The target is a ParE-like toxin domain-containing protein from a bacterial type II toxin-antitoxin system.

Target sequence: MKTSFKRPFAQYVKKATKPLRLAIEDEVEMICETPEIGELKAGDLADVRVYKFRFNQQEYLIAYRSPTRNTPVEFMIIDFYQIGTHENFYDKLKQYLRHDKNPREI

Starting antibody Fv, numbered sequentially along each chain: VH: EVQLVQSGAEVKKPGSSVKVSCKASGGTFKNYAMSWVRQAPGQGLEWMGVIIFISGTTNYAQKFQGRVTITADESTSTAYMELSSLRSEDTAVYYCARQRGILEAILSWGQGTLVTVSS VL: NFMLTQPHSVSESPGKTVTISCTRSSGDVGINSVQWYQQRPGSAPTTVIYEWSRRPSGVPDRFSGSIDSSSNSASLTISGLKTEDEADYYCQSSDEETNAMVFGGGTKLTVL

Predicted structure:
Amino acid sequence: MKTSFKRPFAQYVKKATKPLRLAIEDEVEMICETPEIGELKAGDLADVRVYKFRFNQQEYLIAYRSPTRNTPVEFMIIDFYQIGTHENFYDKLKQYLRHDKNPREI
Amino acid sequence: EVQLVQSGAEVKKPGSSVKVSCKASGGTFKNYAMSWVRQAPGQGLEWMGVIIFISGTTNYAQKFQGRVTITADESTSTAYMELSSLRSEDTAVYYCARQRGILEAILSWGQGTLVTVSS
Amino acid sequence: NFMLTQPHSVSESPGKTVTISCTRSSGDVGINSVQWYQQRPGSAPTTVIYEWSRRPSGVPDRFSGSIDSSSNSASLTISGLKTEDEADYYCQSSDEETNAMVFGGGTKLTVL
Repeated sequence: MKTSFKRPFAQYVKKATKPLRLAIEDEVEMICETPEIGELKAGDLADVRVYKFRFNQQEYLIAYRSPTRNTPVEFMIIDFYQIGTHENFYDKLKQYLRHDKNPREI
Repeated sequence: EVQLVQSGAEVKKPGSSVKVSCKASGGTFKNYAMSWVRQAPGQGLEWMGVIIFISGTTNYAQKFQGRVTITADESTSTAYMELSSLRSEDTAVYYCARQRGILEAILSWGQGTLVTVSS
Repeated sequence: NFMLTQPHSVSESPGKTVTISCTRSSGDVGINSVQWYQQRPGSAPTTVIYEWSRRPSGVPDRFSGSIDSSSNSASLTISGLKTEDEADYYCQSSDEETNAMVFGGGTKLTVL
């Protein structure tokens, strides 16, 4: 299983404390082992899954997409878009995904 | 395939408590949750709370906080809902409802237990 | 907290199609799954749609679910209406932060 870490995810992990970073790494491994573990979303968030975990009494959310059952094994990549707490999580995620679908800048 | 069988109808006085049981049979109970949902006569469905069987972790609707206690006995696959300080407005059919997880769909419903609170 | 608003009643003739709306007052309808339950008189509810649009085994494909992000609503559509479809229908979703379950007020479907 290959992984891709998008900029919002990578930046959050870079700023995280070491204990939180280690916890995030464990949960990313869980998602890679069981990609369907996150709850599937719909509408503006179609095909996005969100996985929740707790660390030091704070709930964190990881947004990702996984390959469909029909994806050939050699193209199975999990795209990690965002991690954070509940505050503005979905608004930021929707904003990012809209940019990803628009004409890209160089 | 999971069947949910609830305890029988009860008639209670205002100010008393009621405890309804819900026994689950068939399938596995690992990491399952049980919600309690009530329906007053001619009214809609109202969520009361949920318990996760294996951990005993509960979450109650704000309206019932302080009056409802949901418990489970994993060894007998039985959940319980106790509602205290009963009022006439608590007259309803009480359903147990099994979910795979607390944010997931109800997979099966108990047959319902009528609780009548009369003065 | 949020509310799910359904029409109080809908009616339609056998063989026709009906759509029951479920409007979420706050929070994105696409974040927390929407379920639909059918309740016949005197019976416990049963699940006819889960995860916005999925059908449990045994539910006919004439039952379908959808969402509309612009109106922040979910819909249950029943095509080829049969007299046995006459029931109360409830939508349900959850609060993302508190994990509380919320039901819509229910819709009485009459098949004339």

All structures and binding outcomes here are computed predictions, with no experiment behind them.

## Design 1

Were the binder to carry VL p.Glu96Asp, how would it fare relative to the starting reference?

Result: Likely better, and it becomes the reference. The shorter CDR-L3 acid keeps the salt bridge and backbone hydrogen bond to target Lys52, along with contacts to target His86 and Tyr90. In this pose it no longer sits near target Glu39, which may ease repulsion.

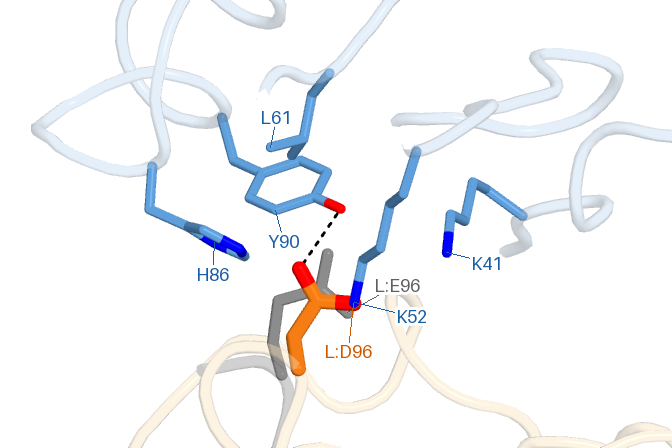
VL p.Glu96Asp, old side chain gray and new orange, with target Lys41, Lys52, His86 and Tyr90 in blue. In every panel, a dashed line is a polar contact in that particular model; the description keeps to bonds found in a majority of the models.

## Design 2

Do VL p.Asp28Glu and VL p.Asn99Asp affect binding?

Result: They seem to: predicted binding weakens sharply, so the reference stays. There, VL Asp28 forms a salt bridge with target Lys94, and VL Asn99 hydrogen-bonds to target Lys52. The variant cannot be placed reliably, so its contacts offer no explanation.

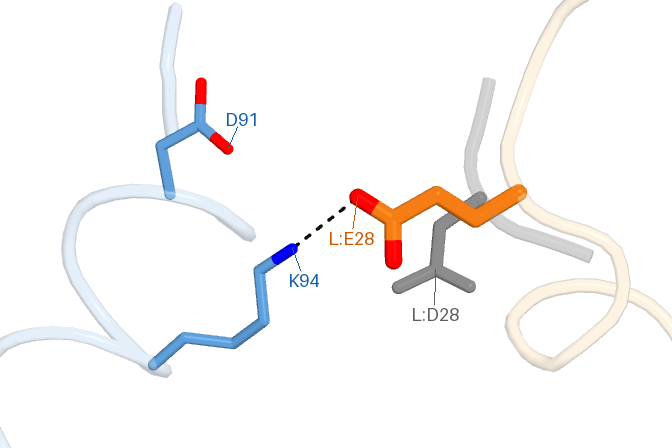
VL p.Asp28Glu with target Asp91 and Lys94.

## Design 3

Do VH p.Gly101Tyr and VL p.Gly30Asp make this a better binder?

Result: Yes, it is predicted to be far better and becomes the reference. VH Gly101 has no lasting contact, whereas tyrosine lies against target Ile37 and Tyr51 and hydrogen-bonds to the target's Lys52 backbone. VL Asp30 keeps the backbone bond to target Ala42 and adds packing there.

The pose shifts, bringing VH Asn31 to target Met30, VH Leu103 to target Lys52 and VL Asn32 to target Glu39. The ring plausibly helps by covering nonpolar surface, but neither substitution is tested alone.

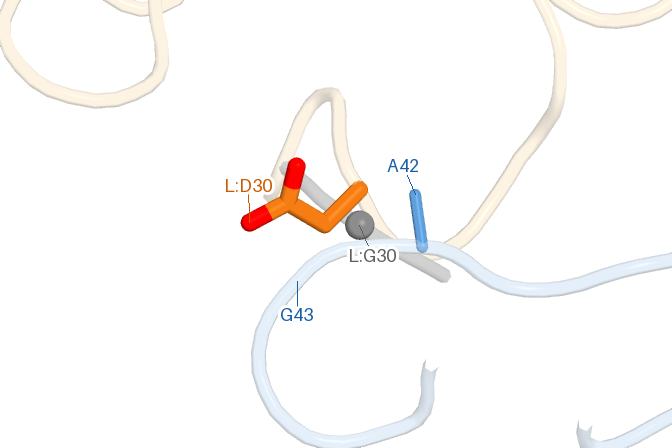
VL p.Gly30Asp with target Ala42 and Gly43.

## Design 4

Do VH p.Leu103Asn and VL p.Asp30Gly give better affinity than the reference has?

Result: No, much poorer predicted affinity, and both are dropped. VH Leu103 rests on target Glu39 and Lys52, which asparagine only grazes. VL Gly30 retains the backbone bond to target Ala42 but loses the packing. VH Tyr101 also loses its packing against target Ile37 and Tyr51, suggesting wider loosening.

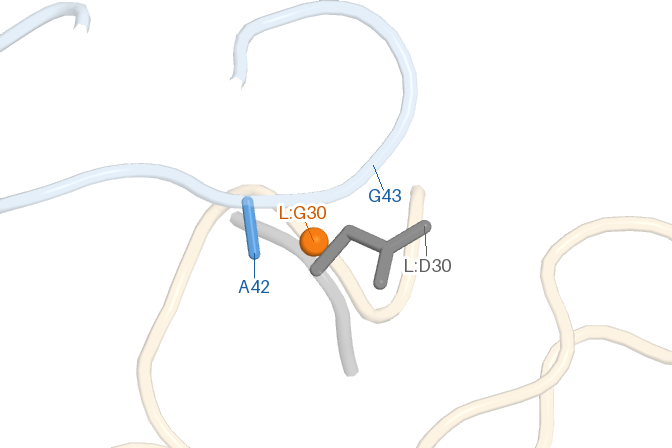
VL p.Asp30Gly with target Ala42 and Gly43.

## Design 5

Do VH p.Leu103Asn and VL p.Asn99Asp weaken or strengthen the binder's grip?

Result: They weaken the modelled grip, and the reference stands. VH Asn103 gains a hydrogen bond to target Glu39 but leaves target Lys52. VL Asp99 trades hydrogen bonds with target Lys52 and Glu59 for a salt bridge to that lysine. VH Tyr101 again loses its packing, which may outweigh the new polar contacts.

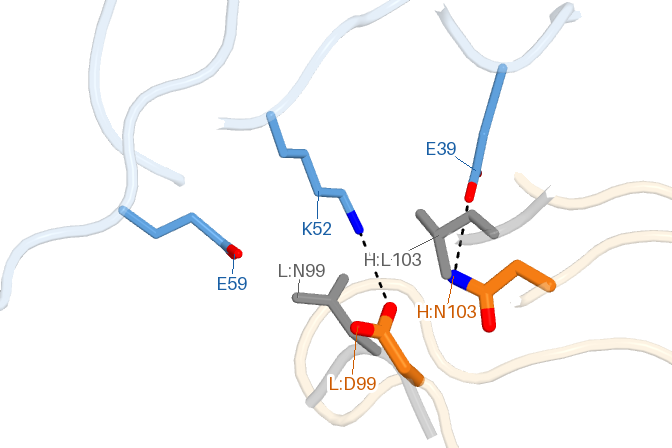
VH p.Leu103Asn and VL p.Asn99Asp with target Glu39, Lys52 and Glu59.

## Design 6

Is VH p.Arg100Leu a gain, a loss or neutral for binding?

Result: A predicted loss, so arginine stays. It lies against target Glu36 and hydrogen-bonds to its backbone, while leucine finds no stable partner. VH Leu103 also loses its packing, and VH Glu104 approaches the like-charged target Glu39. This acidic stretch probably suits a positive side chain.

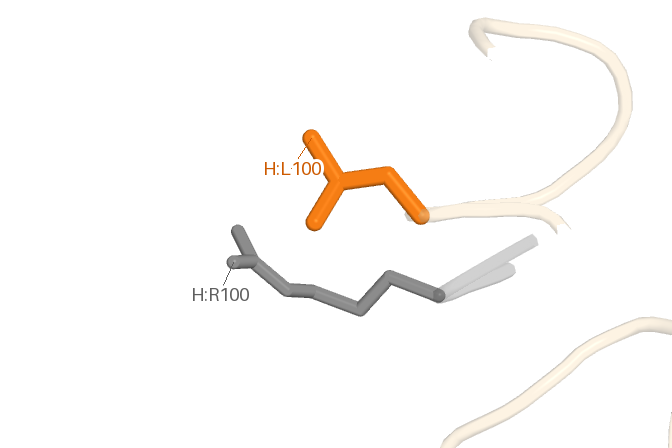
VH p.Arg100Leu, with the old binder overlaid on the new pose and no target residue near enough to draw.

## Design 7

With VH p.Leu103Ser and VL p.Asp96Glu, how would the binder fare?

Result: Likely far worse than the reference, which is retained. Serine gives up leucine's packing on target Glu39 and Lys52. VL Glu96 preserves the salt bridges to target Lys41 and Lys52, but VL Asn32 loses its hydrogen bond to target Glu39. Design 1 suggests the longer acid bears some of the cost.

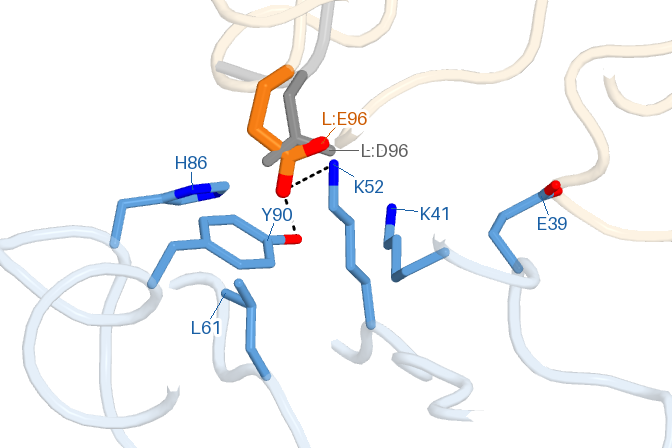
VL p.Asp96Glu with target Glu39, Lys41, Lys52, His86 and Tyr90.

## Design 8

Do VH p.Arg100Lys and VL p.Asn99His affect binding?

Result: Apparently so: computed binding weakens greatly, and neither is kept. Lysine lacks arginine's hold on target Glu36, while histidine still bonds to target Glu59 but no longer to target Lys52. VH Tyr101 also slips off target Tyr51. The two substitutions' effects cannot be separated here.

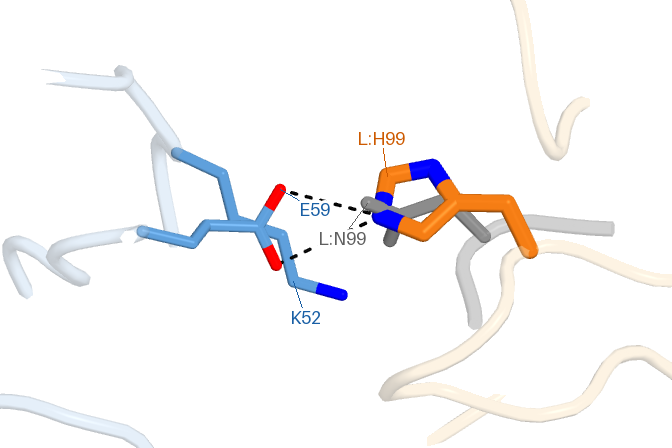
VL p.Asn99His with target Lys52 and Glu59.

## Design 9

Does VH p.Leu103Phe make this a better binder?

Result: No, it is predicted to be about the same, and the reference is unchanged. Both side chains rest against target Glu39 and Lys52, so the larger ring seems to fit without adding anything useful.

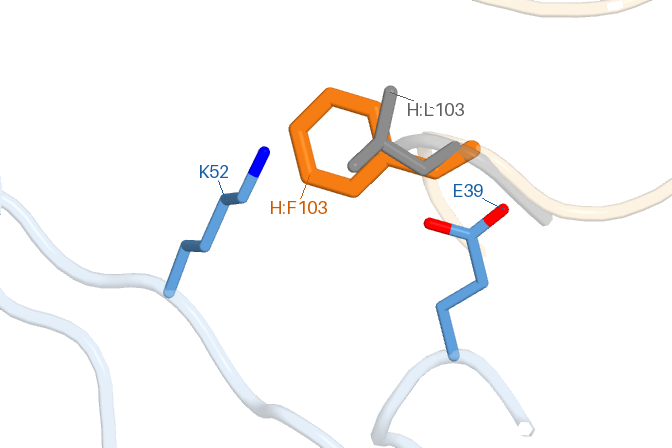
VH p.Leu103Phe with target Glu39 and Lys52.

## Design 10

Do VH p.Asn31Ser and VL p.Asp96Ser improve affinity over the reference?

Result: No, expected affinity is far poorer, and both are discarded. In the reference, VH Asn31 touches target Met30, and VL Asp96 pairs with target Lys41 and Lys52 despite lying near target Glu39. Removing that charge is a plausible cause, but the variant has no dependable pose to confirm it.

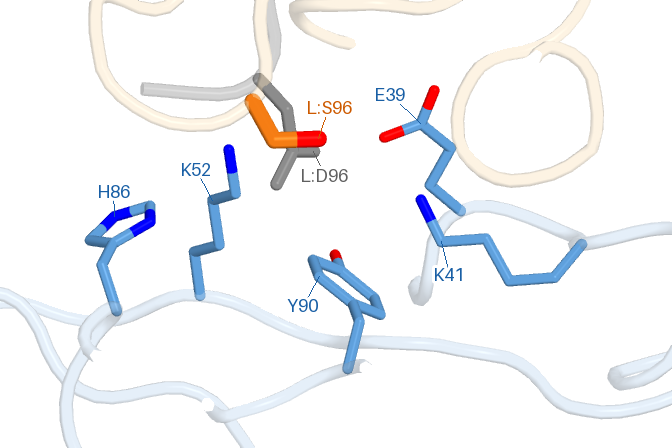
VL p.Asp96Ser with target Glu39, Lys41, Lys52 and Tyr90.

## Design 11

Do VH p.Leu103Asn and VH p.Glu104Ser weaken or strengthen the grip?

Result: They strengthen the predicted grip, giving a new reference. Asparagine only brushes target Glu39 and Lys52, where leucine packs. Serine loses glutamate's hydrogen bond to the target's Glu39 backbone and just reaches target Ile37. VL Asn32 gains packing on target Glu39, while VL Asp96 loses its bridge to target Lys41.

These contacts do not readily explain the gain. Removing an acid near target Glu39 may help, since VH Asn103 fares poorly in its other pairings.

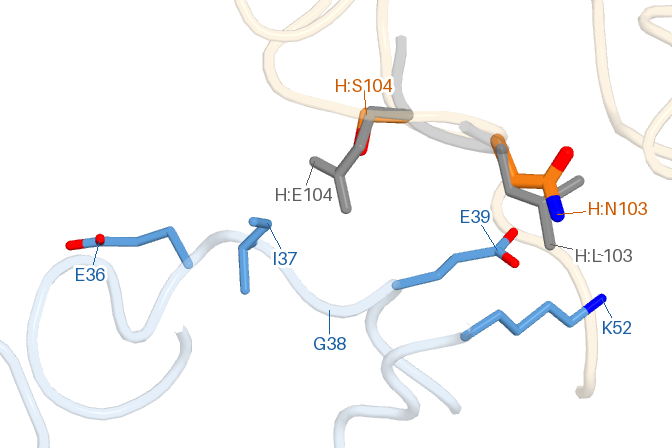
VH p.Leu103Asn and VH p.Glu104Ser with target Glu36, Ile37, Glu39 and Lys52.

## Design 12

Does VH p.Arg100Lys count as gain, loss or neutral?

Result: Neutral in the prediction, so the reference keeps arginine. That side chain packs against target Glu36 and Ile37, which lysine merely skims. Given the loss with leucine, positive charge may matter more here than close packing.

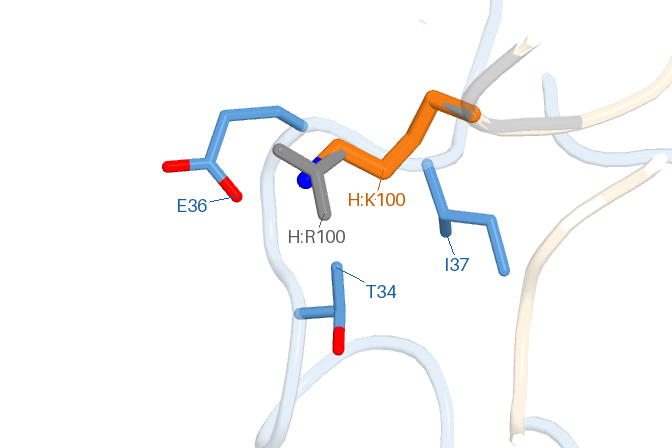
VH p.Arg100Lys with target Thr34, Glu36 and Ile37.

## Design 13

Were the binder to carry VH p.Tyr101Pro and VL p.Asn99Asp, how would it compare?

Result: Likely much worse than the reference, which stays. Proline still touches target Ile37, but loses target Tyr51 and the hydrogen bond to the target's Lys52 backbone. VL Asp99 pairs with target Lys52 yet puts negative charge beside target Glu59, asparagine's hydrogen-bond partner. Either substitution could contribute.

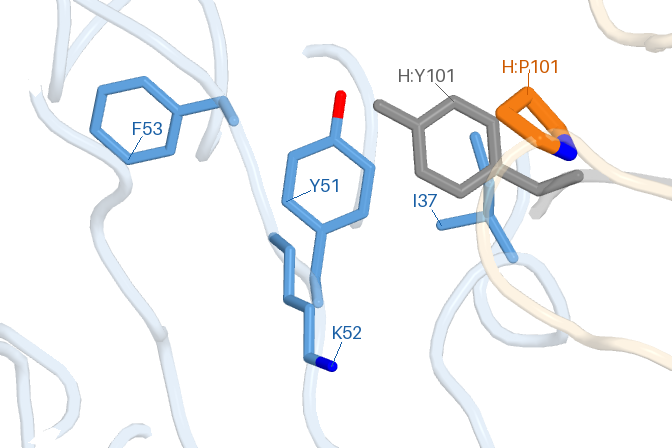
VH p.Tyr101Pro with target Ile37, Tyr51, Lys52 and Phe53.

## Design 14

Do VL p.Asn32Arg and VL p.Glu51Leu affect binding?

Result: They appear to: predicted binding falls steeply, and neither is carried forward. In the reference, VL Asn32 hydrogen-bonds to target Glu39, while VL Glu51 touches target Leu40 and pairs with target Arg49. Leucine cannot form that salt bridge and the new arginine may crowd the site, but the variant's pose is too uncertain to tell.

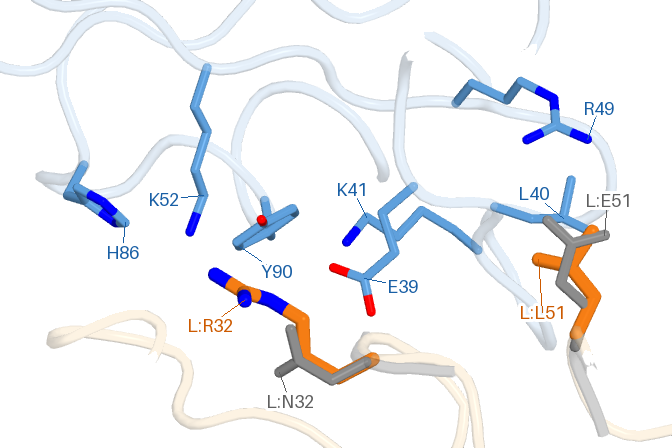
VL p.Asn32Arg and VL p.Glu51Leu overlaid on the reference pose, with target Glu39, Leu40, Lys41 and Arg49.

## Design 15

Does VL p.Asn32Met make this a better binder?

Result: No, a worse one as modelled, so the reference holds. Methionine gives up asparagine's hydrogen bond and packing with target Glu39 and scarcely reaches target Lys41. Neighboring VL Ser33 also loses its hydrogen bonds to target Glu39, suggesting that the small amide supports a local polar network.

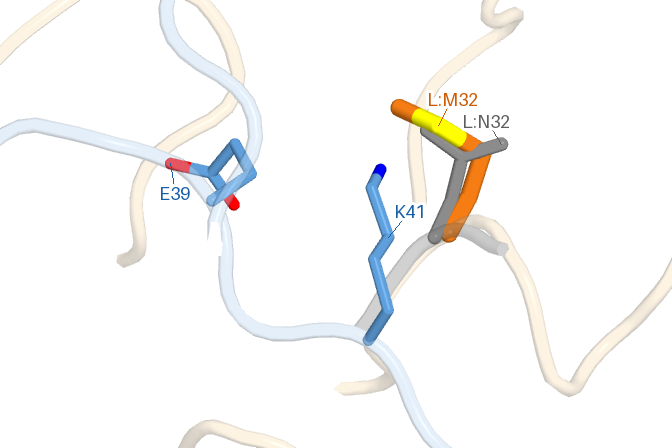
VL p.Asn32Met with target Glu39 and Lys41.

## What the predictions favor

Design 11 is best overall and is predicted to bind far better than the start. It carries VH p.Gly101Tyr, p.Leu103Asn and p.Glu104Ser, with VL p.Gly30Asp and p.Glu96Asp.

Its sequence: VH: EVQLVQSGAEVKKPGSSVKVSCKASGGTFKNYAMSWVRQAPGQGLEWMGVIIFISGTTNYAQKFQGRVTITADESTSTAYMELSSLRSEDTAVYYCARQRYINSAILSWGQGTLVTVSS VL: NFMLTQPHSVSESPGKTVTISCTRSSGDVDINSVQWYQQRPGSAPTTVIYEWSRRPSGVPDRFSGSIDSSSNSASLTISGLKTEDEADYYCQSSDDETNAMVFGGGTKLTVL

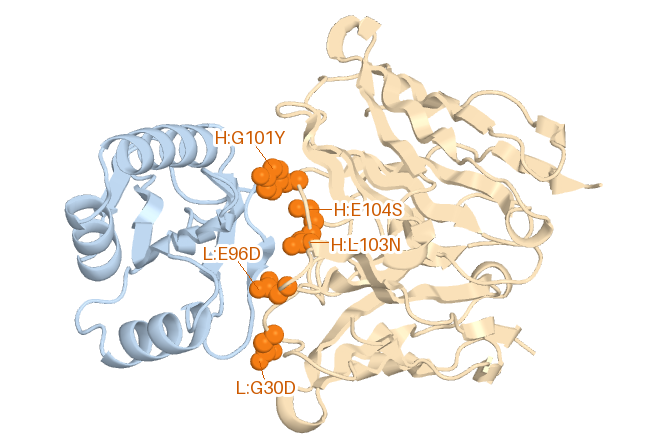
The whole final complex, target pale blue and binder pale orange, with side chains that differ from the start as orange spheres.

The predictions favor short polar side chains around target Glu39 and Lys52: VL Asp96 for the lysine and target Tyr90, VL Asn32 and Ser33 for the glutamate, and VL Asn99 between target Lys52 and Glu59. In CDR-H3, they favor a positive residue at VH 100 and tyrosine at VH 101 against target Ile37 and Tyr51, the latter introduced together with VL Asp30 at target Ala42. VH Asn103 and Ser104 are favored as a pair.

VL Trp52 covers target Leu40 to Ala42, and VL Asp28 and Glu51 pair with target Lys94 and Arg49 respectively, though none is varied alone.

The predictions disfavor leucine at VH 100, methionine at VL 32 and the longer acid at VL 96. Every design replacing VL Asn99 also loses, although always alongside another substitution, and even a new salt bridge there does not rescue designs that give up packing at VH 101.